Nanobody variants against a Microbacterium Tol protein

The target is the biopolymer transporter Tol from Microbacterium, or possibly one domain of it. The site is largely helical, with small hydrophobic residues among charged ones, and arginines on the neighbouring strands and loop.

Target sequence: MDHPQSDDPQRRDANRVVVTVTRTGGIAGRRRLWRAEPPPDDTARWEELLGRCPWDEVAAGGAGGDRFVWAIRAVDDRTREAELADARLQGPWRELVDAVRAAAS

Starting nanobody, the binder: EVQLLESGGGEVQPGGSLRLSCAASGFTFSSSAMHWYRQAPGKQREWVSTIDDDGDPSRAESVKGRFTISRDNAKNTLYLQMSSLRAEDTAVYYCARPDRRKPMDLVWGQGTLVTVKP

Predicted starting complex, target first:
């Protein structure tokens, strides 16, 4: 067997990326959740996109006066989180949310 | 095979209106987010508007209040209602959807030209 320790629980998979998008709001205050775990041959593109997102410029609880609030959580070798008003879902944030929703479909 | 075919482009005076359509086939339209992009002469292609599978729209700030995206899932058709058109809206407009396997890649239509005359 060429892989005697493939299930080591203490080893992180360096090629694994999980992104969760939660949209809350609207007239009824409804909540939707999308989760994506891209295949290993696509994780480099997801990591590039995550790096373009301005995680440091968005404070937690940054809800605006828009229709929805978007909570984004990305887990790879670290955990990054952001909360966006609907009006801030632009540029790399919009690319990320669109990719997560397409992958979850 | 996925096919996206835009129509409804043409020449229009400033302040005028047009409605673009995108006929879609080869996939489950109602389950896909759909996008409009545009490319002005000499510029990079830019995002205009998106509508998700719930019918929730989003748009670029430059078109807010003037362009409205909508979809008719019974007809497998995406629309862009454009109003208060300006010279800077002159572009080829493209319908797009995420690729199913690699959703950061887009599948594009061939485009329809909108010209806003000075």
């Amino acid at each position: 067997m060429d892989h005697p320790q493939s299930d080591d629980p203490q080893r992180r998979d360096a090629n694994r990326v999980v992104v969760t998008v939660t949209r809350t709001g609207g007239i009824a205050g409804r909540r939707r959740l999308w989760r994506a775990e891209p295949p290993p041959d696509d994780t480099a593109r997801w990591e590039e996109l995550l790096g373009r997102c301005p995680w440091d410029e968005v404070a937690a609880g940054g809800a605006g006066g828009d229709r929805f609030v978007w909570a984004i959580r990305a887990v790879d070798d670290r955990t990054r989180e952001a909360e966006l008003a609907d009006a801030r879902l632009q540029g790399p944030w919009r690319e990320l949310v669109d990719a997560v929703r397409a992958a979850a479909s | 095979e996925v096919q996206l075919l835009e129509s409804g482009g043409g020449e229009v005076q400033p302040g005028g209106s047009l409605r673009l359509s995108c006929a879609a086939s080869g996939f489950t339209f109602s389950s896909s987010a759909m996008h409009w992009y545009r490319q002005a002469p000499g510029k990079q292609r830019e995002w205009v508007s998106t509508i998700d599978d719930d019918g929730d729209p989003s748009r670029a700030e430059s078109v807010k209040g003037r362009f409205t995206i909508s979809r008719d899932n019974a007809k497998n058709t995406l629309y862009l209602q454009m109003s208060s058109l300006r010279a800077e809206d002159t572009a080829v407009y493209y319908c797009a959807r995420p690729d199913r396997r690699k959703p950061m890649d887009l599948v594009w239509g061939q485009g329809t030209l909108v010209t806003v005359k000075p």

Residues are numbered sequentially along each chain, not by an antibody scheme. All structures and outcomes here come from computer prediction rather than measurement. Each trial is compared with the current lead, initially the starting nanobody.

Binder R101 forms a salt bridge with target D41, and binder P103 rests on target A99, A102 and A103. Does R101I/P103N, in the CDR3 loop, impair binding? Yes, predicted binding is impaired. No reliable pose emerges, but polar asparagine may be a poor match for the alanine patch.

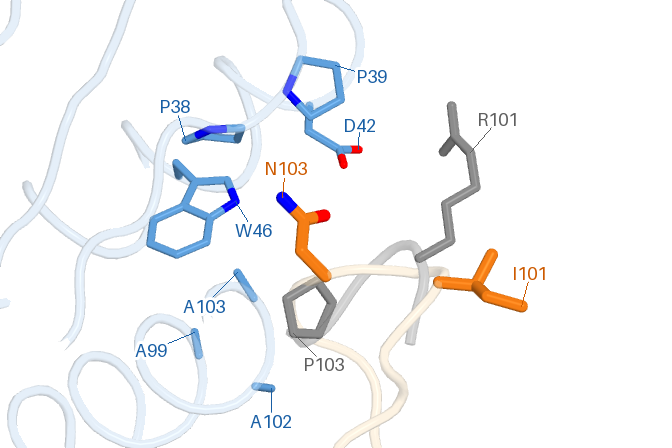
Binder changes R101I/P103N near target D42, W46, A99, A102 and A103, with old side chains gray, new ones orange and target residues blue. Dashes in these pictures mark polar contacts in a single prediction; some don't hold up in repeat predictions, and the text doesn't count them.

Binder H35 lies against target D98. Binder M104 nestles against target R45, W46 and L49, with a backbone hydrogen bond to R45. Is a colleague right to suspect that H35R/M104Y binds more poorly? Yes, according to the prediction. The binder's placement is uncertain, and either larger side chain could be responsible.

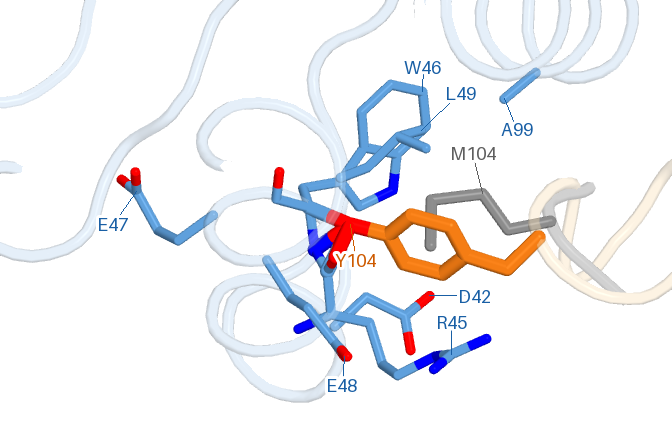
Binder change M104Y beside target R45, W46 and L49.

Binder S31 only grazes target S105, while binder P103 and M104 cover the target's alanine patch and W46 region. Does the nanobody bind better with S31T/P103M/M104I? No, it is predicted to bind worse, with no dependable pose. Both CDR3 replacements are hydrophobic, so shape may matter as well as greasiness.

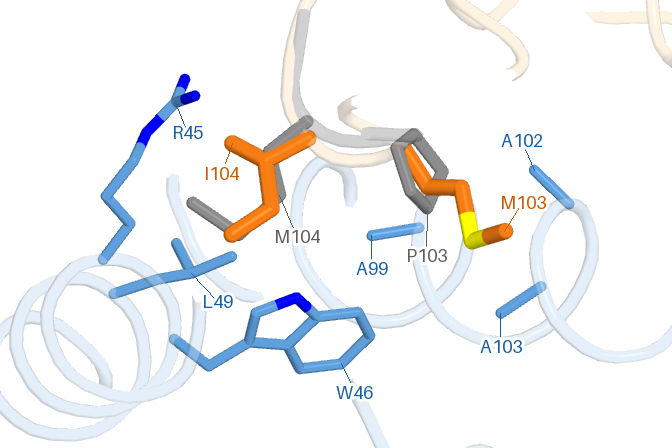
Binder changes P103M/M104I among target R45, W46, L49, A99, A102 and A103.

Binder D56 pairs with target R23 and R67 and touches F68, while binder D105 pairs with target R45. How would D56Y/D105W alter engagement? It weakens computed engagement and leaves the pose unresolved. Removing negative charges that face arginines is a plausible cause.

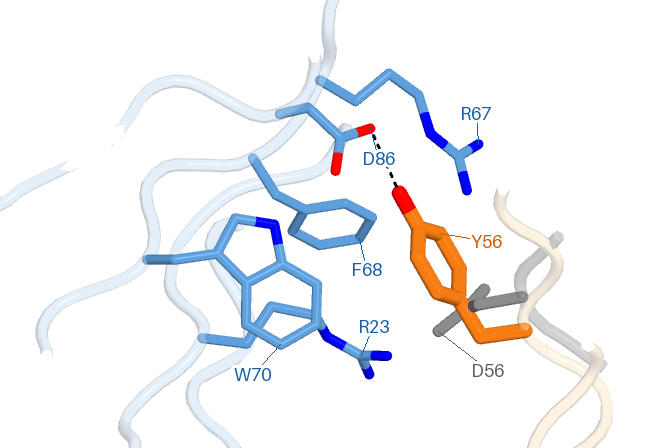
Binder change D56Y near target R23, R67 and F68.

Binder D54 makes salt bridges with target R23 and R32, as binder R101 does with target D41. Is D54S/R101Y worse at binding than the current lead? No, they are predicted to be comparable, and the lead stays. Binder S54 hydrogen bonds to target R32, binder Y101 finds no lasting partner, and binder D52 and D56 lose some contacts. The replaced residues' salt bridges appear dispensable here.

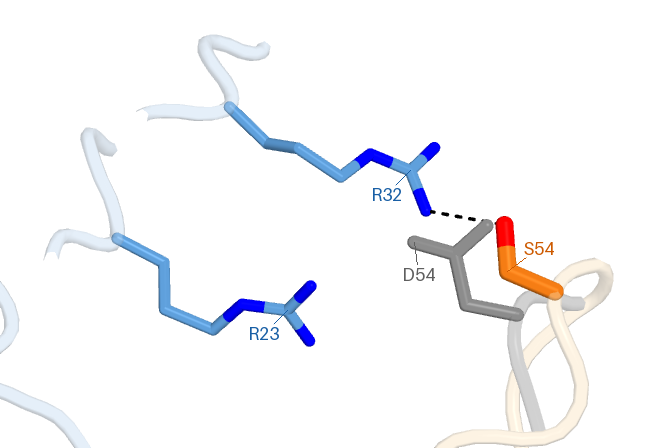
Binder change D54S with target R23 and R32.

Binder R100 brushes target S105, close to where binder P103 and M104 meet the target's helices. Would R100K/P103L/M104V leave binding unaffected? No, binding is expected to drop. There is no trustworthy pose, but with charge and hydrophobic character preserved, altered fit or loop shape seems a likely reason.

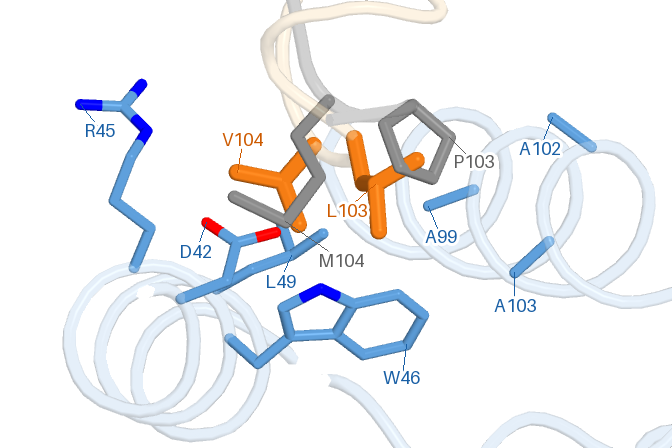
Binder changes P103L/M104V facing target R45, W46, L49, A99, A102 and A103.

Binder A33 has no regular partner, binder K102 touches target D42, and binder M104 sits against target R45, W46 and L49. Does A33P/K102R/M104Y impair binding? Yes, modelled binding suffers, and no clear pose forms. Proline might distort CDR1, though its effect cannot be separated from the others.

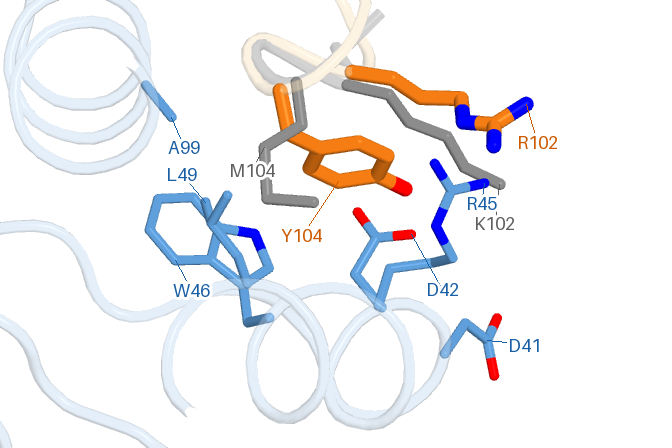
Binder changes K102R/M104Y near target D41, D42, R45 and W46.

Binder R101 and K102 contact target D41 and D42, respectively. Is it true, as a colleague might think, that R101P/K102R binds more poorly? No, predicted binding is comparable, so the lead is kept. Binder P101 makes no persistent contact, and binder R102 sits near the similarly charged target R45. The original contacts probably contribute little.

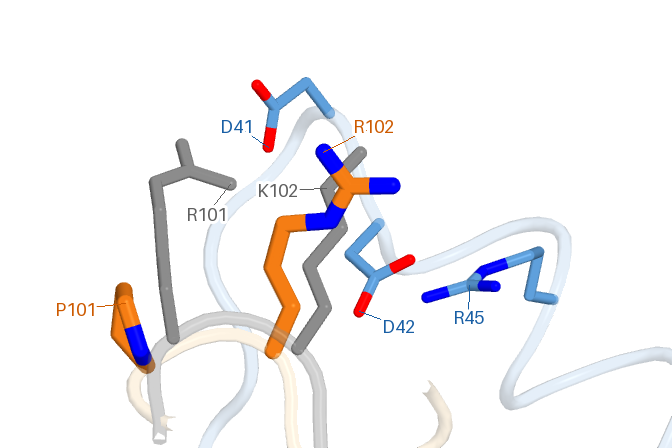
Binder changes R101P/K102R beside target D41, D42 and R45.

Binder D54 pairs with target R23 and R32, binder R101 pairs with target D41, and binder M104 meets target R45, W46 and L49. Does the nanobody bind better with D54E/R101E/M104Y? Yes, it is predicted to, and this becomes the current lead.

Binder Y104 packs where methionine did and hydrogen bonds to target D42, which binder E101 only skims and binder K102 releases. Binder E54 and D52 both pair with target R32, although D52 stops packing against target R101. Tyrosine can evidently fit at 104 in this setting, but no single change can claim the gain.

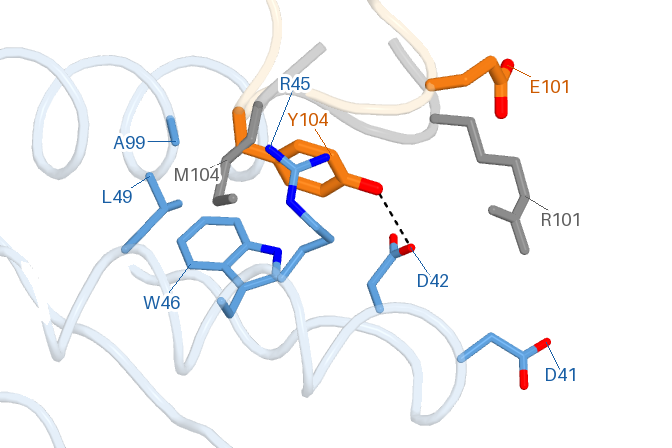
Binder changes R101E/M104Y with target D41, D42, R45, W46 and L49.

Binder P98 touches target A102, and binder Y104 now reaches target D42, R45, W46 and L49. How would P98R/Y104M alter engagement? It strengthens predicted engagement, and both changes are carried forward. Binder R98 lies against target D98, binder M104 regains its backbone hydrogen bond to target R45, and binder R100 hydrogen bonds to the backbone of target S105. Positive charge beside an aspartate may help, as may the restored methionine.

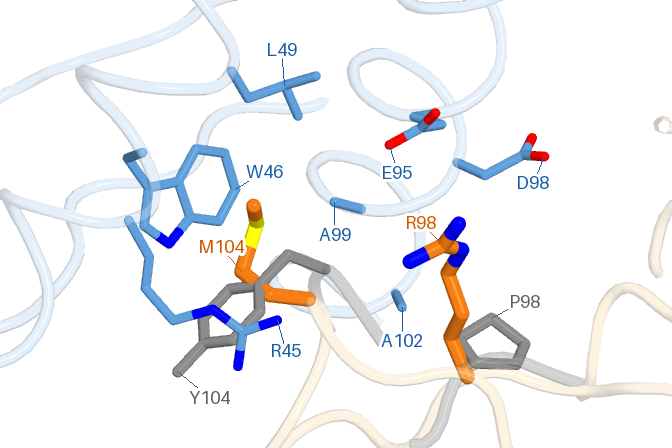
Binder changes P98R/Y104M near target R45, W46, L49, D98 and A102.

Binder R98 contacts target D98, while binder P103 covers the target's alanine patch. Is R98P/P103Y worse at binding than the current lead? Yes, far worse in the prediction. Binder P98 returns to target A102, and binder Y103 meets target W46, A102 and A103. Hydrogen bonds from binder M104 to target R45 and binder S58 to target R94 disappear. Tyrosine's bulk may unsettle the loop, compounding the loss of arginine.

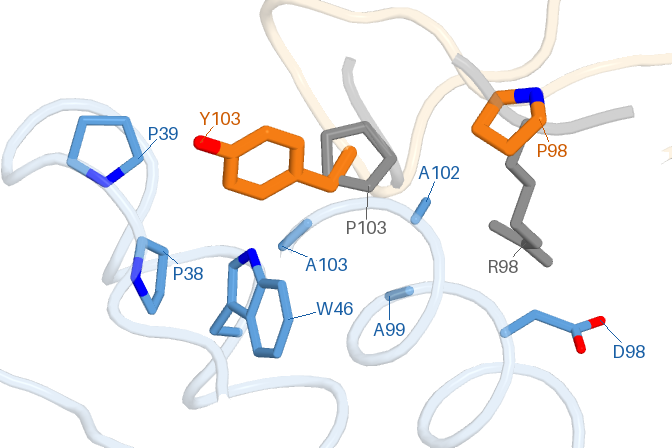
Binder changes R98P/P103Y beside target W46, D98, A102 and A103.

Binder S32 has no consistent target contact, and binder D52 forms salt bridges with target R23 and R32. Would S32Y/D52W leave binding unaffected? No, computed binding rises, making this the current lead.

Binder Y32 remains unengaged, but binder W52 lies across target V97, D98 and R101. New salt bridges join binder D53, E54 and R98 to target R101, R23 and D98, respectively, while binder S58 loses its bond to target R94. Tryptophan's broad face on the helix is a plausible explanation, although it is not tested alone.

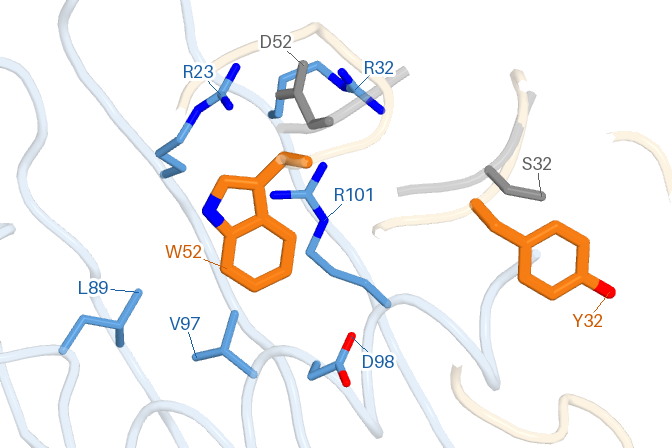
Binder changes S32Y/D52W with target R23, R32, V97, D98 and R101.

Binder E54 pairs with target R23 and R32, and binder M104 rests against target R45, W46 and L49. Does E54D/M104Y impair binding? Yes, predicted binding is severely impaired, with no credible pose. Both residues appear in earlier leads, so the shorter acid or larger ring may be a problem only in these surroundings.

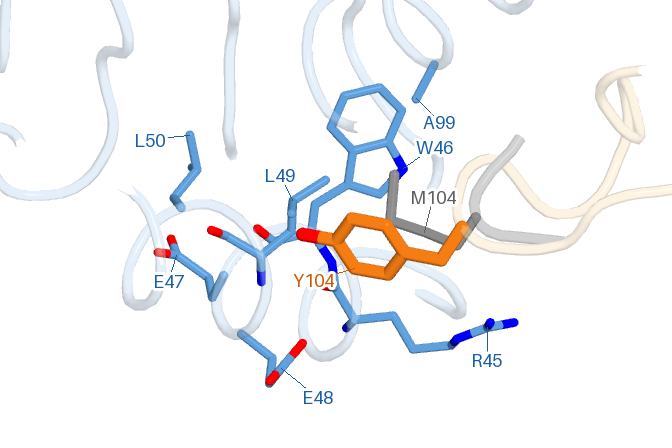
Binder change M104Y, overlaid on the earlier design's pose, near target R45, W46 and L49.

Binder E54 bridges target R23 and R32, while binder R59 makes a backbone hydrogen bond with target Q90. Is a colleague right to expect poorer binding from E54Y/R59Q? No, modelled binding is comparable, and the lead is unchanged. Binder Y54 settles against target F68 and W70, binder Q59 has no stable partner, and binder H35, W52 and D56 shed some contacts. Aromatic packing may offset those losses.

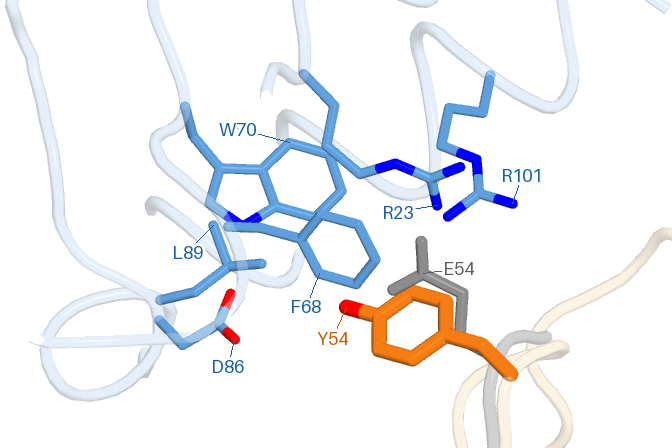
Binder change E54Y near target R23, F68 and W70, with the old binder overlaid on the new pose.

Binder W52 covers target V97, D98 and R101. Binder R98 pairs with target D98 and lies along target A99 and A102. Does the nanobody bind better with W52I/R98K? No, it is predicted to bind far worse and cannot be placed reliably. Hydrophobicity and charge survive, suggesting that the broad ring, arginine's particular shape, or both matter.

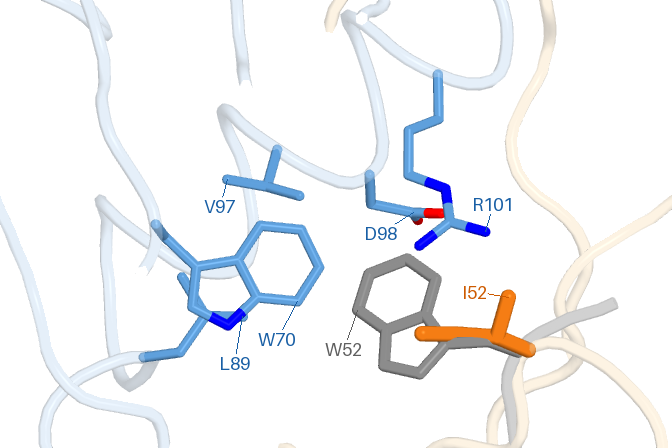
Binder change W52I, superimposed on the earlier design's pose, beside target V97, D98 and R101.

Binder H35 and R98 both hold target D98, and binder D105 pairs with target R45. How would H35S/R98Y/D105Q alter engagement? It weakens predicted engagement, and the pose shifts. Binder S35 loses touch, binder Y98 hydrogen bonds to target D98 and touches A102, and binder Q105 merely rests against target R45. Binder D53 and E54 also lose salt bridges, so reduced charge pairing may explain the decline.

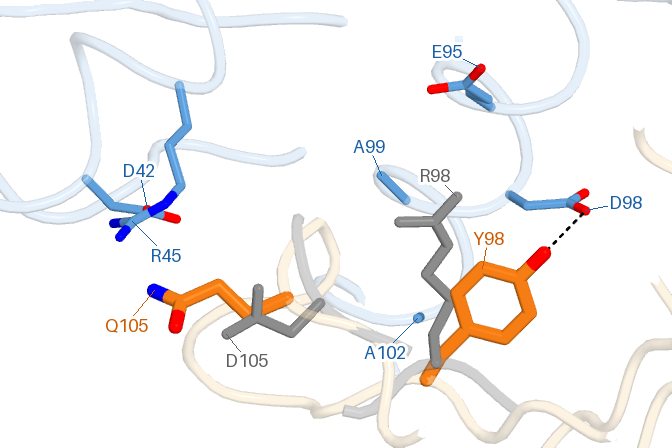
Binder changes R98Y/D105Q with target R45, D98 and A102.

Binder E54 pairs with target R23 and R32, binder R98 pairs with target D98, and binder P103 touches target W46, A99 and A103. Is E54K/R98Q/P103I worse at binding than the current lead? Yes, it is computed to be much worse. No convincing pose appears, but lysine could repel the arginines, and glutamine cannot form a salt bridge.

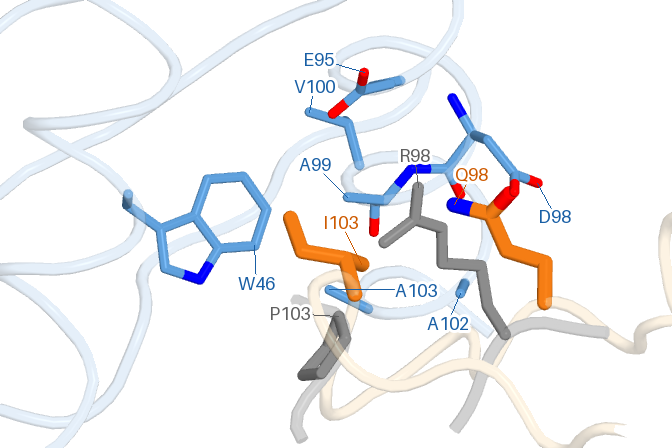
Binder changes R98Q/P103I, placed on the earlier design's pose, near target W46, D98, A99 and A103.

Binder D53 and D56 form salt bridges with target R101 and R67, respectively. Would D53L/D56Y leave binding unaffected? No, predicted binding drops sharply. Binder L53 still touches target R101, but binder Y56 finds no steady partner, and binder E54 loses its bridge to target R32. This arginine-rich surface seems to prefer an acidic CDR2.

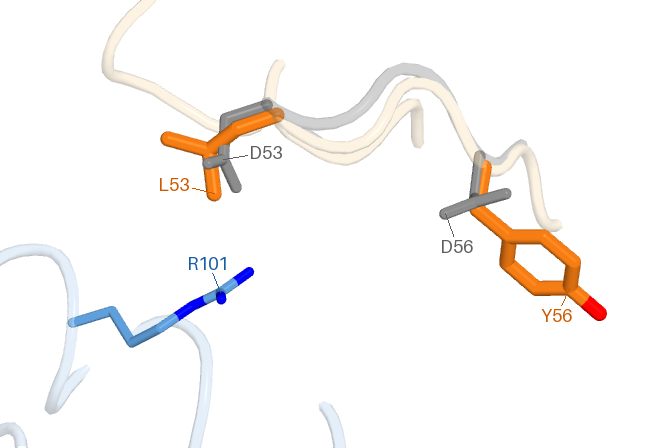
Binder changes D53L/D56Y near target R101, with the old binder superimposed on the new pose.

The best design overall carries S32Y/D52W/D54E/P98R/R101E. It ranks far above the start, and its interface is predicted with moderate confidence.

Final sequence: EVQLLESGGGEVQPGGSLRLSCAASGFTFSSYAMHWYRQAPGKQREWVSTIWDEGDPSRAESVKGRFTISRDNAKNTLYLQMSSLRAEDTAVYYCARRDREKPMDLVWGQGTLVTVKP

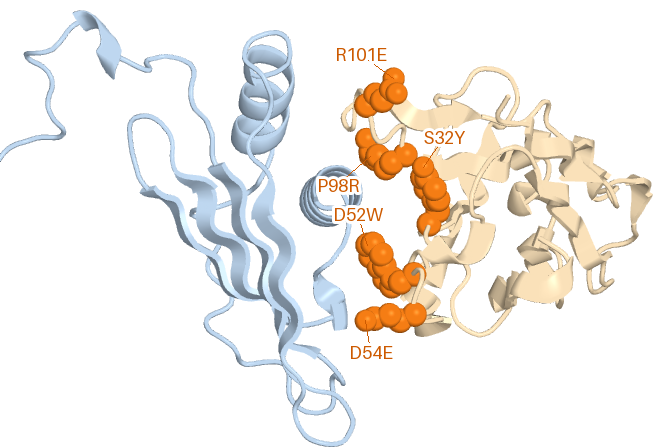
The final complex, with the target pale blue, the binder pale orange and side chains that differ from the start as orange spheres.

Because every trial combines changes, preferences at single positions are inferences. The predictions favor a binder that surrounds target D98 with histidine at 35, tryptophan at 52 and arginine at 98. They favor acids at binder 53, 54, 56 and 105, facing target R101, R23 and R32, R67, and R45, respectively. Compact proline at binder 103 and flexible methionine at 104 suit the surface around target W46, while binder Y37 and W47 add framework contacts with target R94.

Binder 101 accepts varied side chains, binder 54 can also take serine or tyrosine, and tyrosine at 104 depends on context. The predictions argue against replacing binder P103, putting branched side chains at 52 or 104, or stripping negative charge from 53, 56 and 105.